Nanobody variants against a bacterial 2Fe-2S ferredoxin-type domain-containing protein

Target sequence: MPKVRFLQNGQVKEVEAKEGDSILQIALDAGIPMEHACGGNGFCTTCMCHVKEGMENLSPRNDREENMGVMNDPERLSCQAQVQGDVEVEVIEY

Starting nanobody (VHH) sequence: QVQLQESGGGLVQAGGSLRLSCAASGFISEYDNNGWYRQAPGKEREFVAWIFGDDETAYADSVKGRFTISRDNAKNTVYLQMNSLKPEDTAVYYCARSERRGLRGIFYWGQGTQVTVSS

The site on the ferredoxin-type target consisted mostly of loops, including Ala37 to Thr46 and the C-terminal Tyr94, along with helix residues Asn67 and Met68 and strand residues such as Glu75. In the starting design, binder Phe47, Trp50 and Phe52 gathered around target Phe43, while CDR3 reached target Cys44, Met68, Glu75 and Tyr94, among others. Residues are numbered sequentially along each chain, without an antibody numbering scheme.

All structures and binding effects reported here were computed, and none was measured. Each mutant was made from the best design so far, called the reference, and compared with it.

(1) Mutating serine 98 to valine in CDR3 was predicted to be harmful. Ser98 had formed a hydrogen bond to the backbone of target Phe43 and rested against target Cys44. The mutant could not be placed reliably on the target, so its contacts were unknown. Valine has no hydroxyl and is branched, so it probably both lost the bond and crowded the loop.

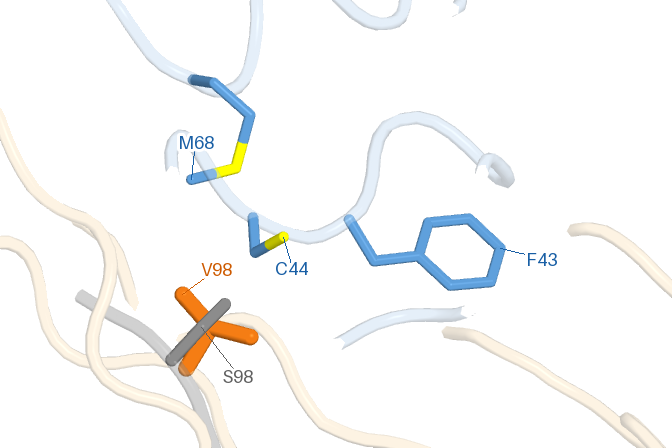
Serine 98 to valine near target Phe43, Cys44 and Met68, with the old side chain in gray, the new one in orange and target residues in blue. Throughout, dashed lines are the polar contacts of just the one model drawn; a bond that most other predictions lack is treated as absent in the text.

(2) Phenylalanine 107 to valine, also in CDR3, was predicted to be harmful. The ring had covered target Ala37, Cys38 and Cys44, and no dependable complex was obtained without it. Valine may have been too short to span this largely nonpolar patch.

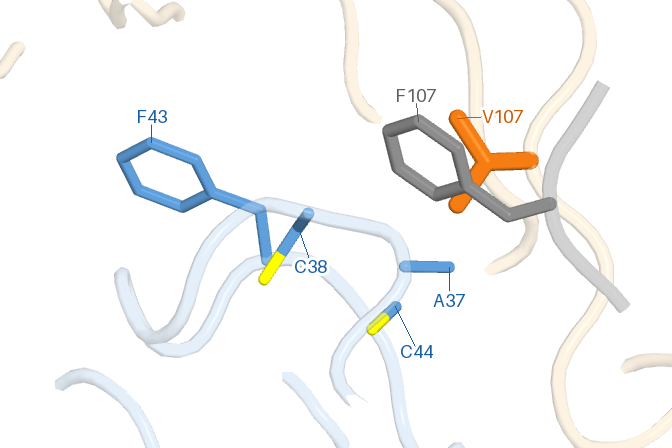
Phenylalanine 107 to valine, with target Ala37, Cys38, Phe43 and Cys44.

(3) In CDR2, glutamate 56 to glycine was predicted to be harmless, leaving the design about level with the reference. A hydrogen bond to target Asn67 disappeared and Gly56 made no lasting contact, while binder Ala58 came to lie against target Phe43. Either the bond was worth little or the new contact made up for it. The mutation was not kept.

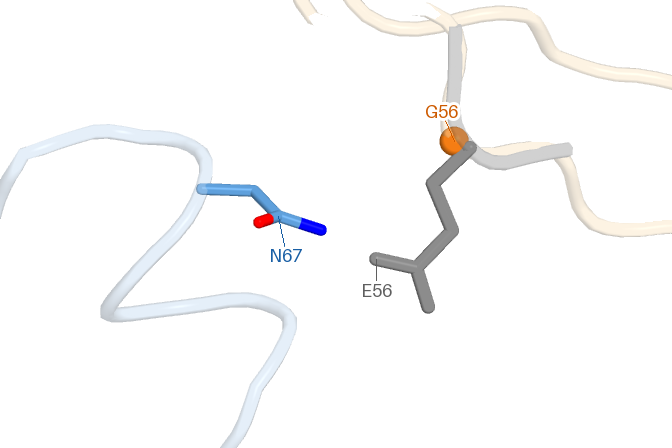
Glutamate 56 to glycine, with target Asn67.

(4) Serine 98 to leucine was predicted to be harmful. As with valine, the model gave no trustworthy bound arrangement. Leucine could not replace the serine's hydrogen bond to the target Phe43 backbone, and extra hydrophobic bulk beside target Cys44 apparently offered no compensation.

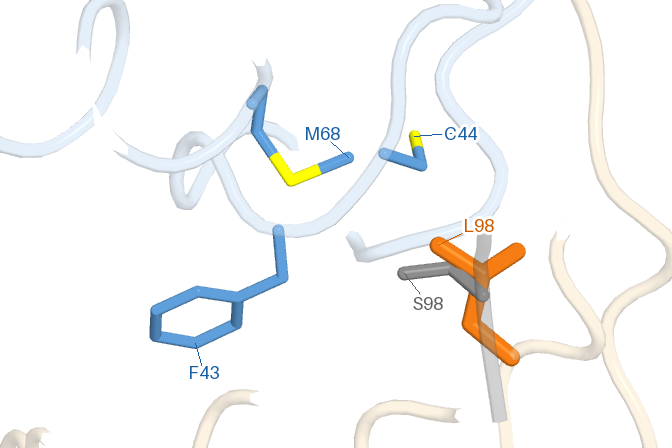
Serine 98 to leucine, with target Phe43, Cys44 and Met68.

(5) A harmful effect was predicted for phenylalanine 107 to isoleucine. The position of the binder on the target again became uncertain. Isoleucine is larger than valine and strongly hydrophobic, which suggested that target Ala37, Cys38 and Cys44 called for the reach or flat face of a ring as well as nonpolar character.

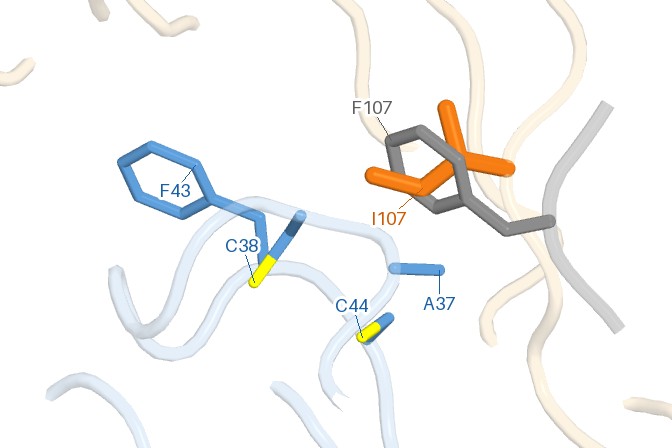
Phenylalanine 107 to isoleucine, with target Ala37, Cys38, Phe43 and Cys44.

(6) Changing tryptophan 50 to leucine in CDR2 was predicted to be harmful. Trp50 had been part of the aromatic group around target Phe43, and the mutant had no well-defined binding mode. The smaller aliphatic side chain probably left the target's ring less well enclosed.

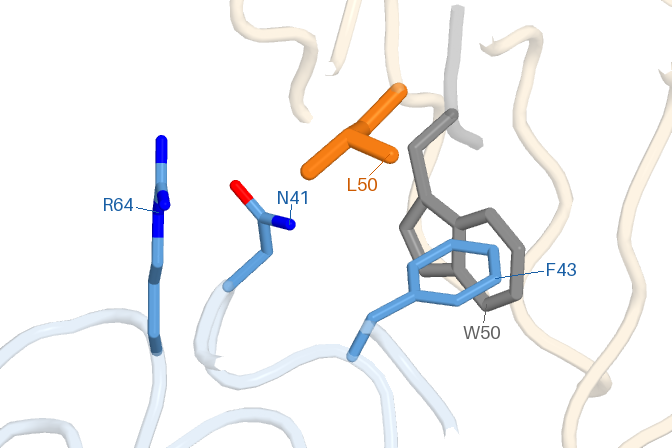
Tryptophan 50 to leucine, with target Asn41, Phe43 and Arg64.

(7) Serine 98 to arginine was predicted to be severely harmful. No reliable complex emerged, but a long, charged side chain would plausibly be hard to fit where serine had met target Phe43 and Cys44. Together with valine and leucine, this result pointed to a tight space suited to a small hydrogen-bonding residue.

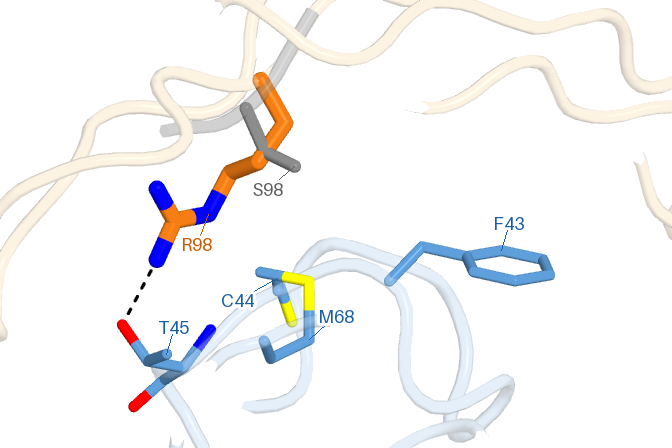
Serine 98 to arginine, with target Phe43, Cys44, Thr45 and Met68.

(8) For glycine 105 to glutamate in CDR3, the predicted effect was very harmful. Gly105 had only grazed target Thr45, Thr46 and Tyr94, and the mutant could not be positioned with confidence, so contacts alone did not explain so large a loss. Glycine may have allowed a close approach or a backbone turn that glutamate could not.

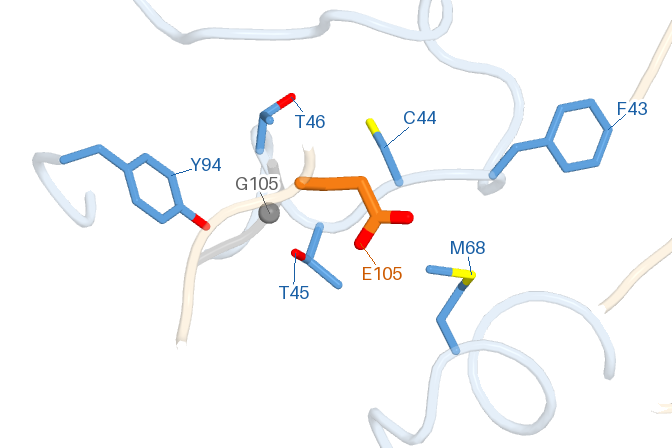
Glycine 105 to glutamate, with target residues including Thr45, Thr46 and Tyr94.

(9) Arginine 104 to leucine in CDR3 was predicted to be helpful, and this mutant replaced the starting design as the reference. Both side chains lay against target Tyr94, but leucine offered a compact, uncharged surface that may have suited the ring better. Elsewhere, binder Asn33 gained contact with target Met68, binder Ala58 with target Phe43, and binder Arg100 with target Thr45. Arg100 also gave up its hydrogen bond to the target Asn67 backbone, so the benefit may have involved a wider adjustment of the interface.

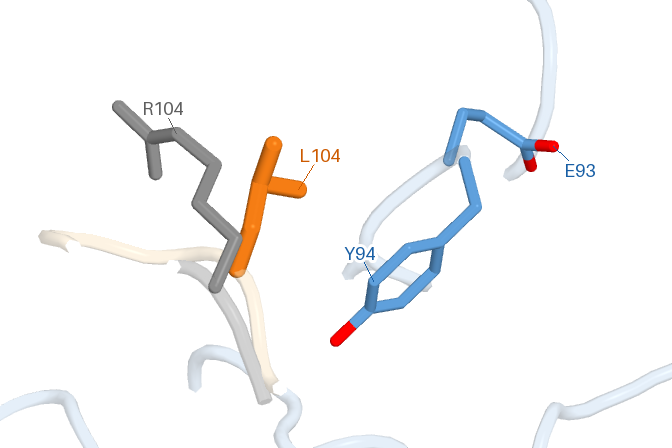
Arginine 104 to leucine, with target Glu93 and Tyr94.

(10) Mutating leucine 104 to serine was predicted to be harmful. Serine scarcely reached target Tyr94. Binder Asn33 lost target Met68, and binder Arg100 lost both target Thr45 and a salt bridge to target Glu75, although binder Phe47 gained target Asn41. Removing the original charge was therefore unlikely to be all that leucine had done, and its nonpolar bulk appeared to matter.

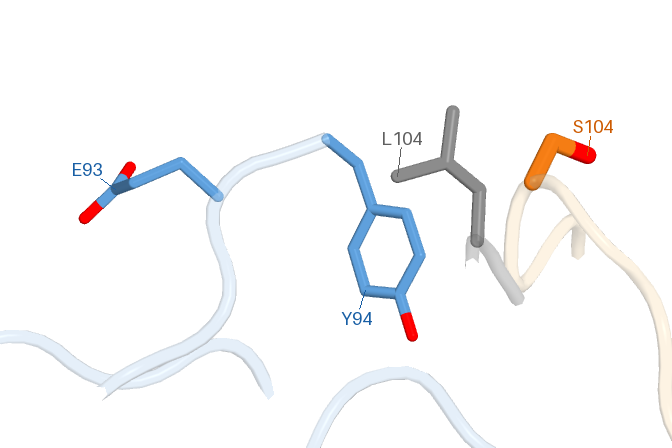
Leucine 104 to serine, with target Glu93 and Tyr94.

(11) Isoleucine 106 to tyrosine in CDR3 was predicted to be helpful and was carried forward with Leu104 in the new reference. Either residue made only glancing contact with target Thr46, and the one gain was packing between binder Glu56 and target Asn67. These contacts did not clearly account for the improvement.

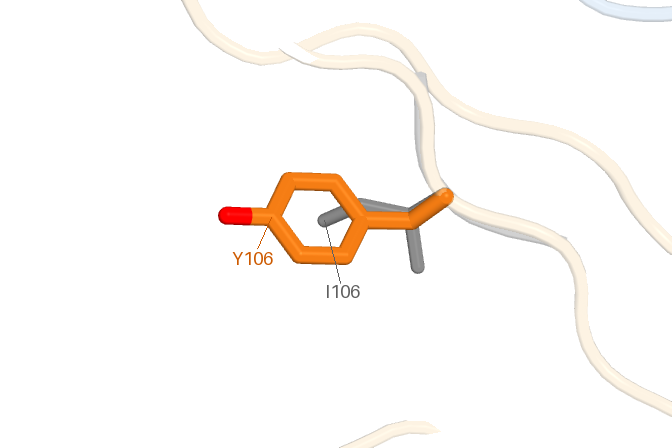
Isoleucine 106 to tyrosine, with no target residue near enough to be drawn.

(12) The CDR3 charge reversal of arginine 100 to glutamate was predicted to be harmful. Arg100 had lain along target Thr45 and Met48 and formed a salt bridge with target Glu75, whereas Glu100 held no stable contact, plausibly because the two acids repelled each other. The backbone of binder Gly105 also lost a hydrogen bond to target Tyr94. New contacts from binder Phe47, Phe52 and Arg101 to target Asn41, Arg64 and Gly69, respectively, evidently did not compensate.

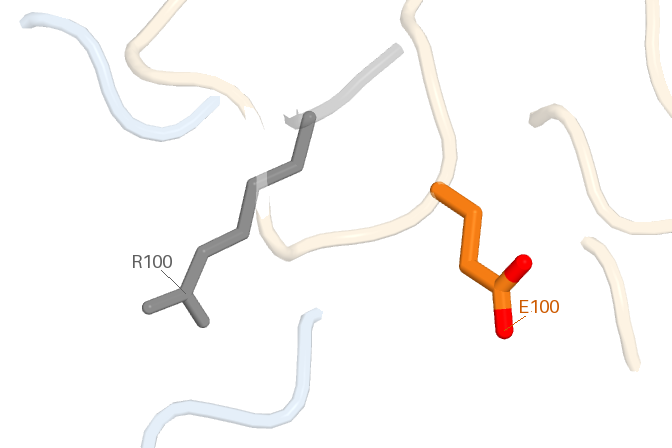
Arginine 100 to glutamate, with the old binder laid onto the new pose and no target residue near enough to be drawn.

(13) Tryptophan 50 to leucine, now made alongside Leu104 and Tyr106, was again predicted to be harmful. This time the binder adopted a shifted pose, with Leu50 against target Asn41 and Phe43. Binder Phe47 moved from target Phe43 to Asn41, and binder Phe52 lost target Asn67. Binder Asn33 left target Met68 to touch Phe43 and form a hydrogen bond with its backbone. The large indole thus seemed to help hold its neighbors in register.

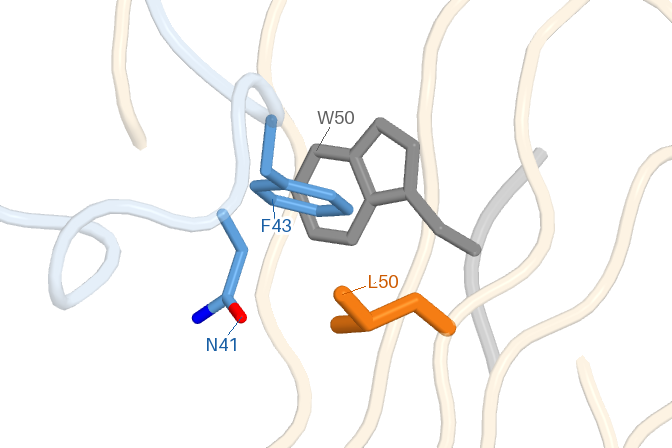
Tryptophan 50 to leucine, with target Asn41 and Phe43.

(14) In CDR2, phenylalanine 52 to asparagine was predicted to be severely harmful. Phe52 had bridged target Phe43 in the loop and Asn67 and Met68 in the helix. Asn52 touched only Asn67, to which it formed a hydrogen bond. Binder Glu56, Ala58 and Arg100 lost their packing against target Asn67, Phe43 and Thr45, respectively, while Arg100 gained a hydrogen bond to the target Gly69 backbone. The added polar bonds appeared to be a poor exchange for broad aromatic coverage.

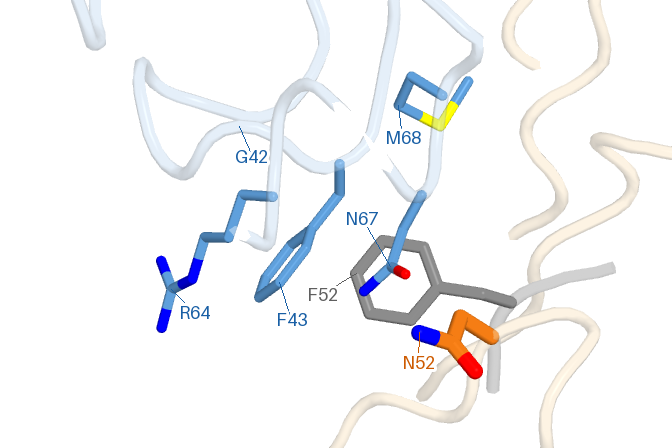
Phenylalanine 52 to asparagine, with target Gly42, Phe43, Arg64, Asn67 and Met68.

(15) Returning leucine 104 to arginine was predicted to be harmful. Arginine still lay against target Tyr94, but the hydrogen bond from the binder Gly105 backbone to that tyrosine was lost, as was the packing of binder Glu56 against target Asn67. Leucine was thus preferred with either isoleucine or tyrosine at position 106, perhaps because it seated CDR3 better.

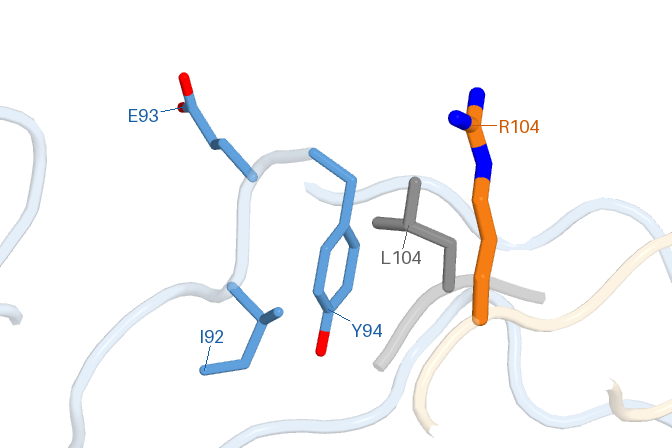
Leucine 104 to arginine, with target Ile92, Glu93 and Tyr94.

(16) Aspartate 54 to asparagine in CDR2 was predicted to be helpful, and the mutant became the reference. Asp54 had only brushed target Asn67, whereas Asn54 rested against it and formed a hydrogen bond. A neutral amide can donate as well as accept hydrogen bonds and costs less to bury than a carboxylate, which probably made it the better partner.

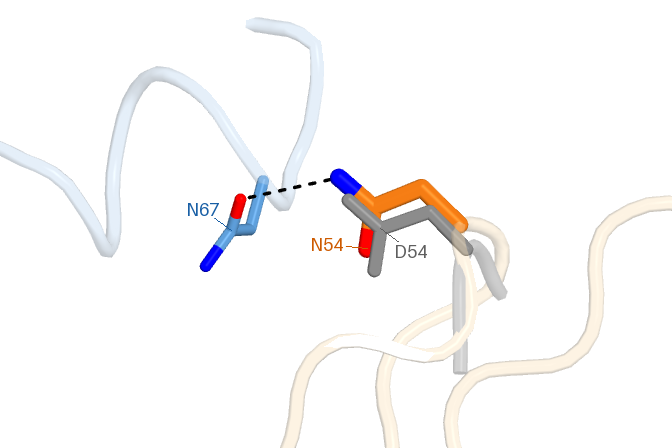
Aspartate 54 to asparagine, with target Asn67.

The best design overall was mutant 16, which combined aspartate 54 to asparagine, arginine 104 to leucine and isoleucine 106 to tyrosine. It was predicted to be far better than the starting design, and its interface was modelled with confidence.

Final sequence: QVQLQESGGGLVQAGGSLRLSCAASGFISEYDNNGWYRQAPGKEREFVAWIFGNDETAYADSVKGRFTISRDNAKNTVYLQMNSLKPEDTAVYYCARSERRGLLGYFYWGQGTQVTVSS

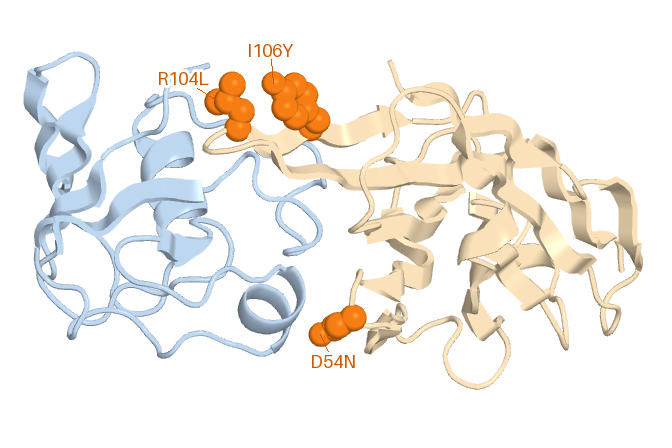
The final complex, with the target in pale blue, the binder in pale orange and the side chains that differ from the start as orange spheres.

Taken together, the predictions favored a binder with an aromatic core: Phe47, Trp50 and Phe52 around target Phe43, and Phe107 over target Ala37, Cys38 and Cys44. Binder Ser98 and Tyr37 added hydrogen bonds to the backbone of that loop, although Tyr37, like Phe47, was never varied. Around this core, the preferred binder residues were a neutral amide at 54 facing target Asn67, arginine at 100 facing target Glu75, and leucine at 104 with glycine at 105 beside target Tyr94. Tyrosine was favored at 106 for unclear reasons, and the side chain at 56 was dispensable in the starting design. The predictions argued against smaller, nonaromatic residues at 50, 52 and 107, larger residues at 98, glutamate at 100 or 105, and serine or arginine at 104.